# Side-chain substitutions in a minibinder against a Microvirga DUF4402 protein

The target is a DUF4402 domain-containing protein from Microvirga.

Target sequence: MGNRRKILTTALMAVLTGPAIAGPFDRTPRAVGIAVNGRLRLAGLDLQFELDRCEGRERIECRFSSARTSLVATGRAEPPRTGEITIASDLLATDAAGDVHDHVAEAMSALGATMEIFDAKLQPGRRSRLLADLPGTALRDGQSEGDGIAAHYSLAFDQGADGMLTITIVPKR

Starting minibinder: RLKIIKRLLESMLSHLRFLIEELSESGALSSEERKEAEEGLKILEEAVKEIVESGNTDGVEDVFRKYFDIVQSLARKFRRR

Here is the predicted structure of the unmutated complex.
């Protein structure tokens, strides 16, 4: 009872002081994975990322993983900010030809959820076009880049013999 | 890089064939919708064959874009069920 009164008083004081308007990247790296998982659930997708580890003090790196995909967010806790999100998949982790598609599809689903959270003003048609063009151009050229409204995206296939798909998302200011 | 591209393109075709068959068997596609999807698959099969036989990856972007468009169209029809 006493702790709940102190919590309510603290929350009321925070409301009265009025926080600055926070953008989608004004959250900790840990909060990124939580938000992505929430969006994936709302979309009815089975994909979920488990937190493996957060490390660092001034610059925090939180690593999340699923069966085929890693998601790494880097930033700071104070003030909360994420400056980079990396989605990656090791395409050679399986030997079956059918599993390469599953790895790419899973990574692109994670990217789509990330875009919906961090680039929410991006129209659905433009988002769909980016989701097709980024990997399509990268398959042809090895890498690709594209701009949303709030974020810049890079995608690369294969860093030599490693067979990696890597997607990097950074805020546009 | 060419080896991964060939594997991915062939896997994409296999997945699309499977998706068309599953949606048709479940009744999610009209006969017209199935015909359209199969025509799209045929175009992709011809394009992928050209890439695989020639080793020329210039058309890979267009193949992936067409594949994605077909899959999205089919997914919208499934969700409307």
């Amino acid at each position: 009872m006493g702790n709940r009164r102190k919590i309510l008083t603290t929350a009321l004081m925070a409301v009265l002081t009025g926080p600055a308007i926070a953008g989608p990247f004004d959250r900790t790296p840990r909060a990124v994975g939580i938000a992505v998982n929430g969006r994936l659930r709302l979309a009815g997708l089975d994909l979920q990322f488990e937190l493996d580890r957060c490390e660092g003090r001034e610059r925090i790196e939180c690593r999340f993983s699923s069966a085929r995909t890693s998601l790494v967010a880097t930033g700071r806790a104070e003030p909360p900010r994420t400056g980079e999100i990396t989605i990656a998949s090791d395409l050679l982790a399986t030997d079956a030809a059918g599993d390469v598609h599953d790895h790419v599809a899973e990574a692109m689903s994670a990217l789509g959820a990330t875009m919906e959270i961090f680039d929410a003003k991006l129209q659905p048609g433009r988002r769909s076009r980016l989701l097709a063009d980024l990997p399509g151009t990268a398959l042809r050229d090895g890498q690709s880049e594209g701009d949303g409204i709030a974020a810049h995206y890079s995608l690369a296939f294969d860093q030599g013999a490693d067979g990696m798909l890597t997607i990097t998302i950074v805020p546009k200011r | 890089r060419l080896k991964i591209i060939k594997r991915l393109l062939e896997s994409m075709l296999s997945h699309l064939r499977f998706l068309i068959e599953e949606l048709s068997e479940s009744g999610a596609l009209s006969s017209e919708e199935r015909k359209e999807a199969e025509e799209g698959l045929k175009i992709l099969e011809e394009a992928v064959k050209e890439i695989v036989e020639s080793g020329n990856t210039d058309g890979v972007e267009d193949v992936f874009r067409k594949y994605f468009d077909i899959v999205q169209s089919l997914a919208r029809k499934f969700r409307r069920r």

All structures and binding effects described here are computed, not measured.

## 1. Arg7 to Trp and Tyr67 to Lys

Binder Arg7, in helix 1, hydrogen-bonds to the backbone of target Asp95, and Tyr67, in helix 3, to target His101. Following these substitutions, the predicted complex is far less stable. The variant has no reliable placement on the target. Disturbing two hydrogen bonds at once may be responsible, but their roles cannot be separated. The starting sequence remains the working design.

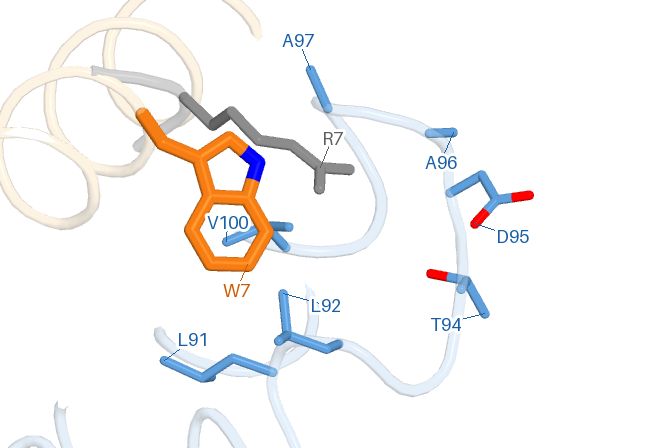
Arg7 to Trp near target Asp95 and Val100, with the old side chain gray, the new one orange and target residues blue. Each close-up shows one of several predicted models, with close polar atoms joined by dashes; only those that persist from model to model count as bonds in the text.

## 2. Asp58 to Gly

The binder is altered at Asp58, a loop residue that only grazes target Arg140. With glycine there, its modelled grip loosens, and no trustworthy pose emerges. So faint a contact explains little, although glycine may make the loop too flexible. Asp58 stays.

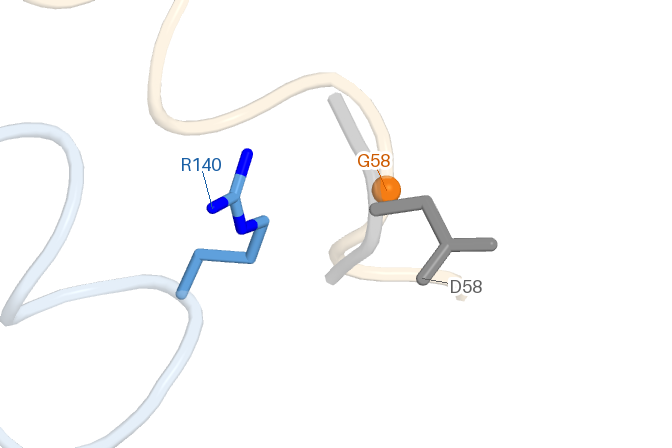
Asp58 to Gly beside target Arg140.

## 3. Ile4 to Phe

Binder Ile4, in helix 1, brushes target Leu91, Leu92, Asp158 and Gly163. If phenylalanine is introduced, the predicted verdict for binding is impairment. The variant's position on the target becomes uncertain, so the contacts offer no explanation. The working design is unchanged.

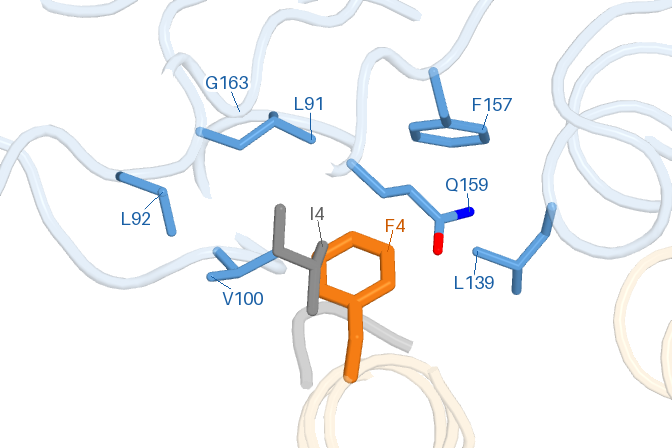
Ile4 to Phe among target Leu91, Leu92 and Phe157.

## 4. Arg7 to Ala, Leu8 to Ile and Phe68 to Met

Binder Arg7 bonds to the backbone of target Asp95, while Leu8 rests against target Val100, His101, Val104 and Leu139. In helix 3, Phe68 meets target Ser128 and Ala132. Following the three substitutions, the computed complex is much less stable, with no convincing pose. Removing a hydrogen bond while reshaping two packing residues may be too disruptive. None is kept.

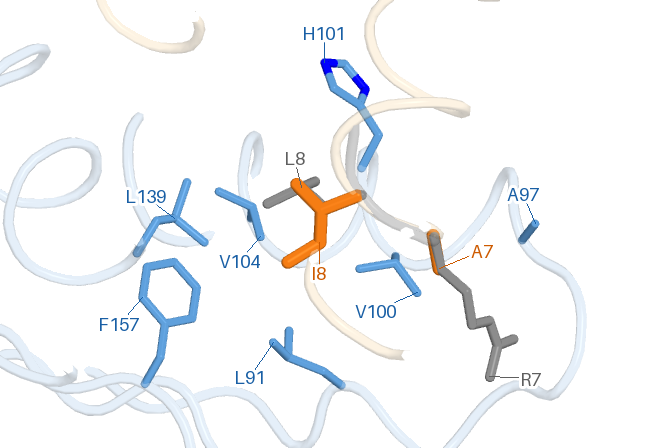
Leu8 to Ile and Arg7 to Ala, laid onto the earlier pose near target Val100, His101, Val104 and Leu139.

## 5. Glu61 to Pro

Binder Glu61, near the start of helix 3, lies against target Gly136, Thr137 and Arg140, hydrogen-bonding to the threonine and forming a salt bridge with the arginine. The substitution tightens the binder's predicted grip.

Pro61 gives up both polar bonds but still packs against Gly136 and Arg140. The binder shifts: its Ser11 trades the backbone of target Ala97 for Asp99, its Phe18 reaches target Asn3 and Ile7, and its Phe64 leaves target Ala132. Proline often suits the first turn of a helix, and its compact, rigid ring may help seat this one. The variant becomes the working design.

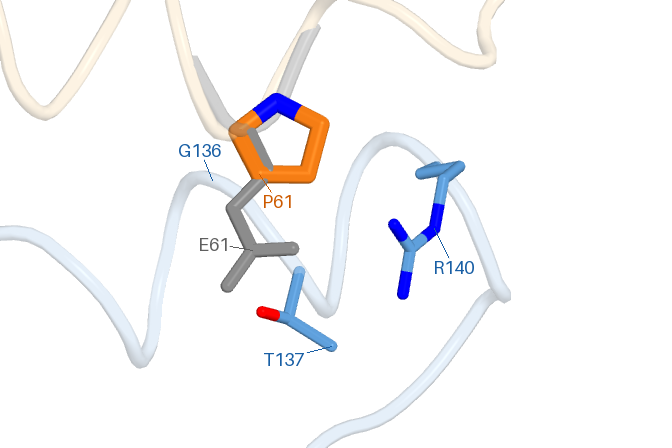
Glu61 to Pro by target Gly136, Thr137 and Arg140, with the old binder laid onto the new pose.

## 6. Ile4 to Ala

In the working design, binder Ile4 leans on target Leu92. If alanine takes its place, binding is expected to suffer. Ala4 touches target Phe157 in a shifted pose. Some contacts form elsewhere, but binder Leu8 and Met12 leave target His101, and Ser11 loses its bond to target Asp99. A methyl group is probably too small to hold helix 1 in place. Ile4 stays.

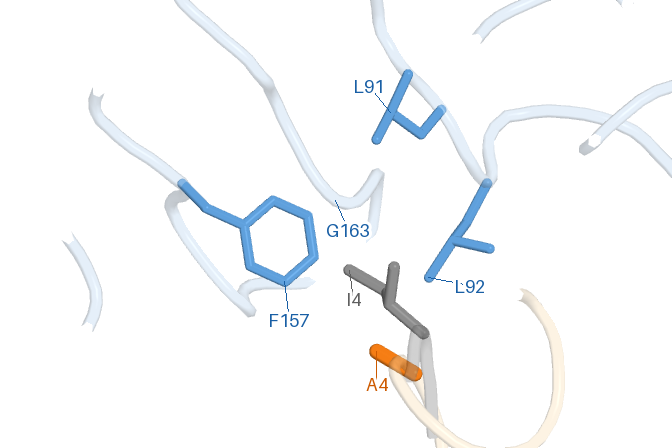
Ile4 to Ala near target Leu92 and Phe157.

## 7. Leu8 to Asn

Binder Leu8 sits on a largely nonpolar patch formed by target Val100, His101, Val104 and Leu139. Following its substitution, the predicted complex is far less stable, and no dependable pose is found. Asparagine is close to leucine in size, but its amide needs hydrogen-bond partners, which valine and leucine side chains cannot supply. That mismatch is the likely cause, and Leu8 is retained.

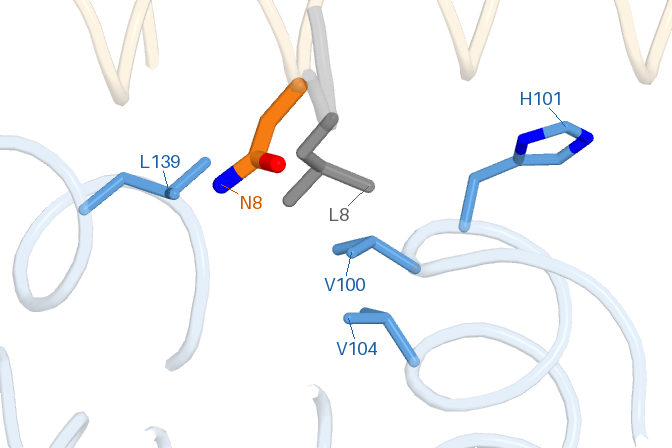
Leu8 to Asn against target Val100, His101, Val104 and Leu139.

## 8. Arg1 to Ser, Ile4 to Phe and Ala75 to Gly

The binder is altered at Arg1, which bonds to the backbone of target Leu139, at Ile4, which touches target Leu92, and at Ala75 in helix 3, which touches target Ala14. Its modelled hold becomes firmer.

The pose shifts, and Phe4 nestles among target Leu91, Leu139, Phe157 and Gln159. The backbone of Ser1 bonds to Gln159, while Gly75 has no lasting contact. Binder Leu8 exchanges target His101 for Phe157, and binder Phe18 loses its hold on target Asn3 and Ile7. Fuller hydrophobic packing may help, but Phe4 alone fared worse in variant 3, so its value seems to depend on Pro61 or the accompanying substitutions. All three enter the working design.

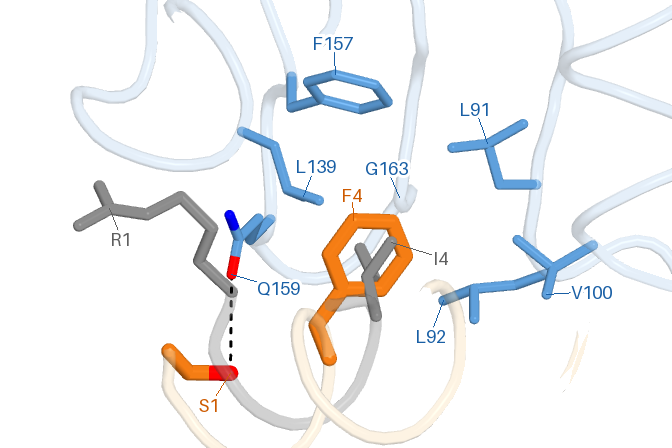
Ile4 to Phe and Arg1 to Ser near target Leu91, Leu139, Phe157 and Gln159.

## 9. Leu8 to Met, Pro61 to Leu and Arg79 to Gly

Binder Leu8 now contacts target Val100, Val104, Leu139 and Phe157, and Pro61 contacts target Gly136 and Arg140. Arg79, late in helix 3, skims target Ala43. If these substitutions are introduced, the predicted verdict is severe impairment.

Met8 swaps Phe157 for His101, Leu61 swaps Arg140 for Asp133, and Gly79 has no steady partner. Despite added contacts elsewhere, losing leucine's fit or proline's rigidity could account for the decline. The variant is dropped.

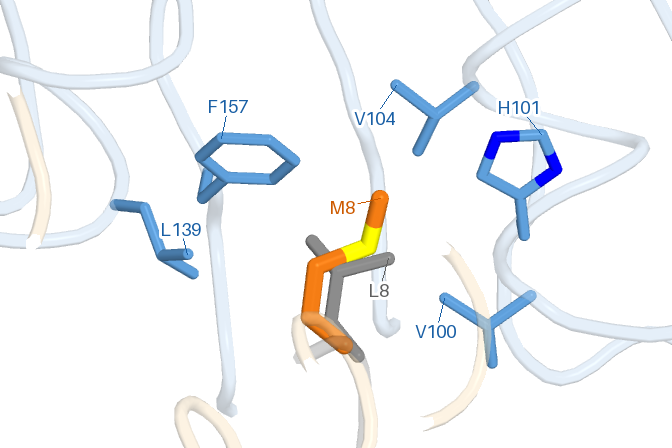
Leu8 to Met among target Val100, His101, Val104, Leu139 and Phe157.

## 10. Arg65 to Tyr

Binder Arg65, in helix 3, forms a salt bridge with target Asp133 but also lies near the like charge of target Arg129. Following the substitution, the computed complex is markedly less stable. Tyr65 packs against Arg129 and Ala132, while at target His101 binder His15 gains a hydrogen bond and Met12 loses contact. Relief from repulsion apparently cannot offset losing a flexible, positive side chain near Asp133. Arg65 stays.

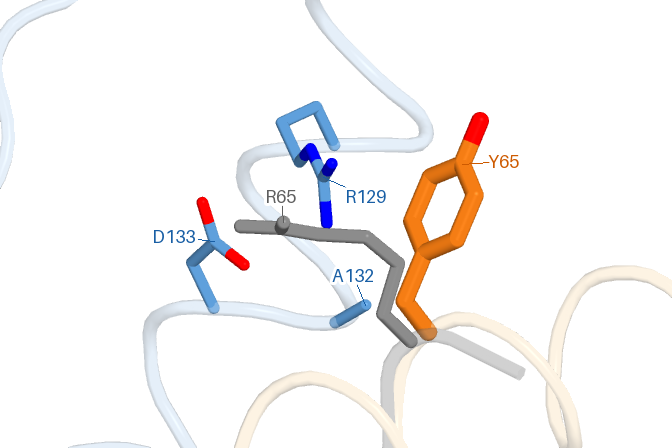
Arg65 to Tyr beside target Arg129, Ala132 and Asp133.

## 11. Phe4 to Gln, His15 to Gln and Val60 to Leu

The binder is altered at three packing positions. Phe4 meets target Leu91, Leu139, Phe157 and Gln159, His15 in helix 1 meets target His101, and Val60 in helix 3 meets target Gly136 and Leu139. The predicted grip loosens greatly.

In the shifted pose, Gln4 only skirts target Leu92 and Gly163, and binder Leu8 slips from Phe157. Gln15 keeps His101, and Leu60 touches Leu139 and Arg140. A polar residue in the hydrophobic site at position 4 is a plausible cause, though it is not tested alone. The working design stands.

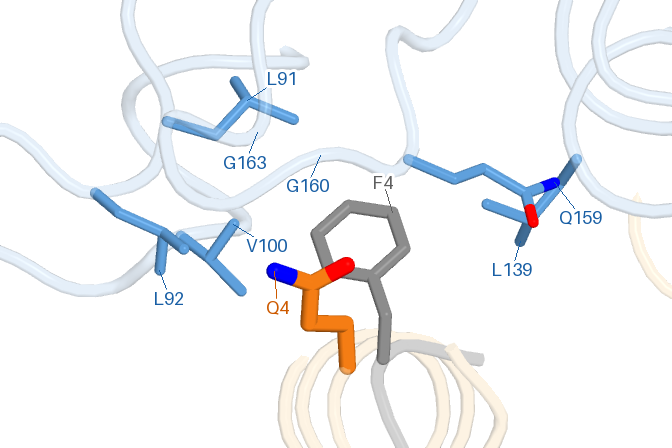
Phe4 to Gln near target Leu91, Leu92, Leu139 and Gly163.

## 12. Thr57 to Leu and Gln72 to Arg

Binder Thr57, in a loop, lightly touches target Arg140, and Gln72, in helix 3, hydrogen-bonds to target Ser128. If both are replaced, binding is expected to be much poorer. Leu57 packs against Arg140, while Arg72 scarcely reaches Ser128. The lost bond, an added positive charge or a disturbed loop may contribute, but the contacts do not clearly explain so large a decline. Neither substitution is kept.

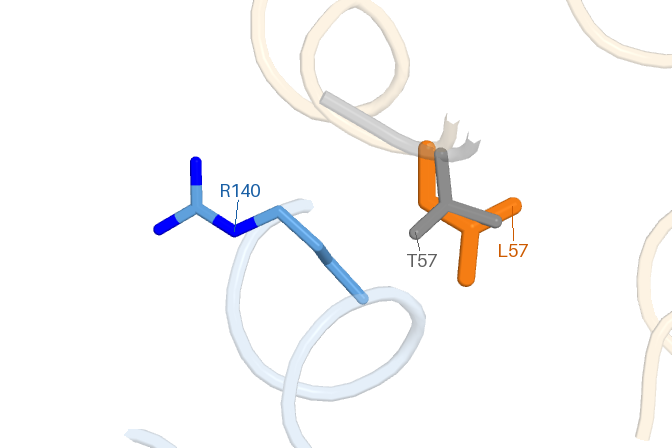
Thr57 to Leu beside target Arg140.

## 13. Phe4 to Met and Tyr67 to Leu

Binder Phe4 lies among target Leu91, Leu139, Phe157 and Gln159, and Tyr67 hydrogen-bonds to target His101. Following the two substitutions, the predicted complex is far more stable.

Met4 packs only against Leu91, and Leu67 has no persistent target contact. Binder Arg7 and Ser11 gain hydrogen bonds to the backbones of target Leu91 and His101, respectively, and binder Val60 reaches target Arg140. Binder Phe64 leaves target Leu139, and Gln72 loses its bond to target Ser128. Replacing two aromatic rings with smaller nonpolar side chains may let helix 1 settle more closely, though neither substitution can be credited alone. This becomes the working design.

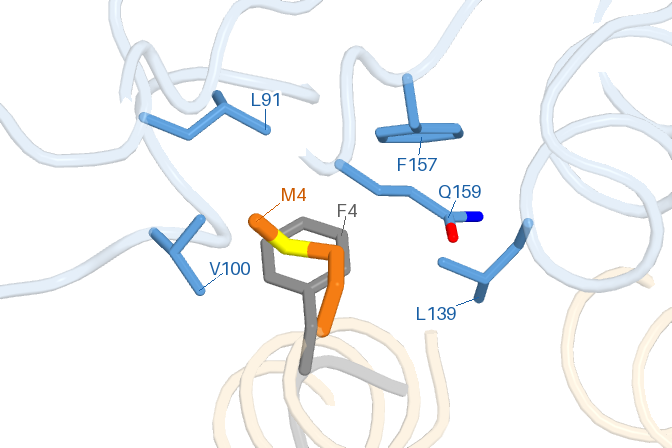
Phe4 to Met near target Leu91, Leu139 and Phe157.

## 14. Phe64 to Asn, Arg65 to Pro and Arg79 to Lys

The binder is altered along helix 3. Phe64 covers target Pro135 and Gly136, Arg65 rests on target Ala132 near Arg129, and Arg79 grazes target Leu45. The modelled grip weakens sharply, leaving no credible pose. Asparagine removes a broad nonpolar surface, and proline this far into a helix interrupts its backbone hydrogen bonds. Either could be responsible, and the variant is set aside.

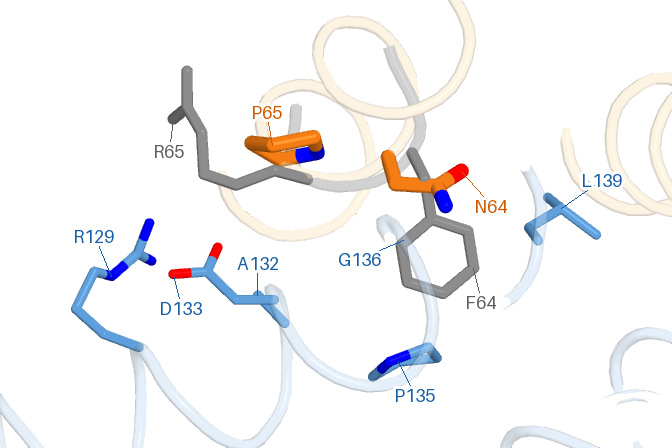
Phe64 to Asn and Arg65 to Pro, laid onto the earlier pose near target Ala132, Pro135 and Gly136.

## 15. Gln72 to Phe

Binder Gln72 now has no regular partner on the target. If phenylalanine is introduced, the predicted verdict is impairment. Phe72 reaches target Ala105, while binder Ser11 gives up its bond to target Asp99 and gains one to His101. A small new contact may not repay the rearrangement around a bulky ring. Gln72 stays.

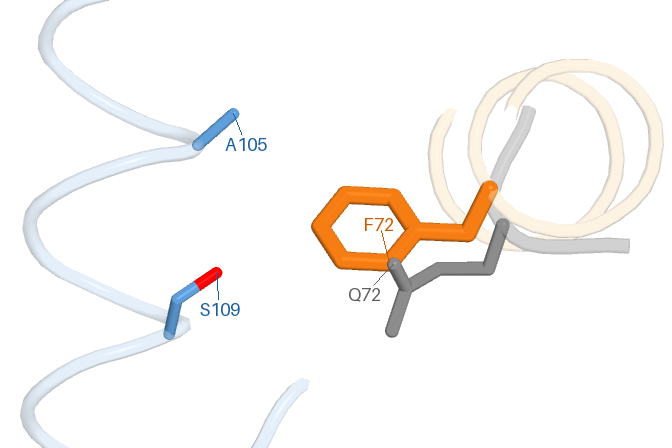
Gln72 to Phe near target Ala105 and Ser109.

## 16. Val60 to Leu, Arg65 to Tyr and Phe68 to Leu

Binder Val60 contacts target Leu139 and Arg140, Arg65 contacts target Ala132, and Phe68 spans target Met108, Leu131 and Ala132. Following these substitutions, the computed complex is much less stable, and its arrangement is uncertain. Tyr65 was costly alone in variant 10 and may be so again, while the two leucines could further upset helix 3 packing. None is carried forward.

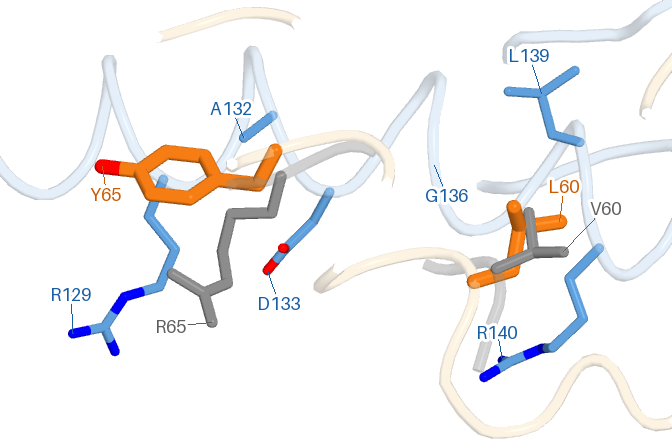
Val60 to Leu and Arg65 to Tyr near target Arg129, Ala132, Leu139 and Arg140.

## The resulting design and what the target favors

Variant 13 is the best overall, with a confidently modelled interface and far better predicted binding than the start. It carries Ser1, Met4, Pro61, Leu67 and Gly75.

Final minibinder: SLKMIKRLLESMLSHLRFLIEELSESGALSSEERKEAEEGLKILEEAVKEIVESGNTDGVPDVFRKLFDIVQSLGRKFRRR

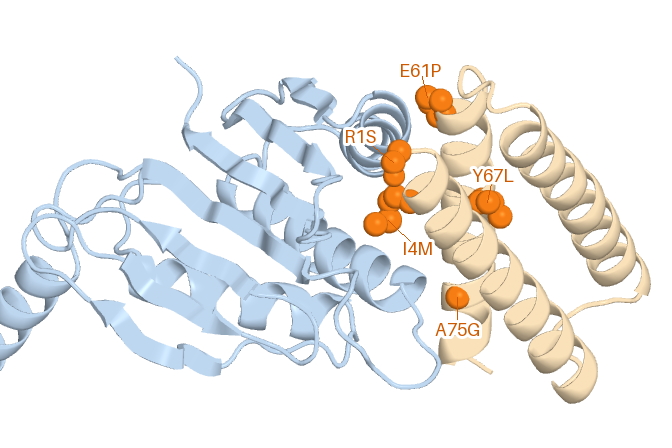
The final complex, with the target pale blue, the binder pale orange and side chains that differ from the start as orange spheres.

In binder helix 1, the predictions favor a hydrophobic core of contacts: Leu8 against target Val100, Val104, Leu139 and Phe157, with binder Ile5 and Leu9 also on Leu139. Position 4 appears to want a sizeable nonpolar side chain, with methionine against target Leu91 in the best design. Polar binder residues border this patch: Ser1 at target Gln159, Arg7 at the Leu91 backbone, Ser11 at Asp99 and the His101 backbone, and His15 against His101.

In helix 3, they favor compact Val60 and Pro61 against the target's Gly136 to Arg140 stretch, aromatic Phe64 over target Pro135 and Gly136, and aromatic Phe68 against target Met108, Leu131 and Ala132. Arginine is preferred to tyrosine at binder position 65, despite the nearby target Arg129. Support for Val60, Phe64 and Phe68 comes only from contacts and combined substitutions.

Single substitutions argue against asparagine at binder position 8, alanine at 4, glycine at 58, tyrosine at 65 and phenylalanine at 72. Combined ones also caution against a polar residue at 4 or 64 and proline in the middle of helix 3. Overall, the predictions favor well-fitted nonpolar packing edged by hydrogen bonds, even when it costs a salt bridge or some individual contacts.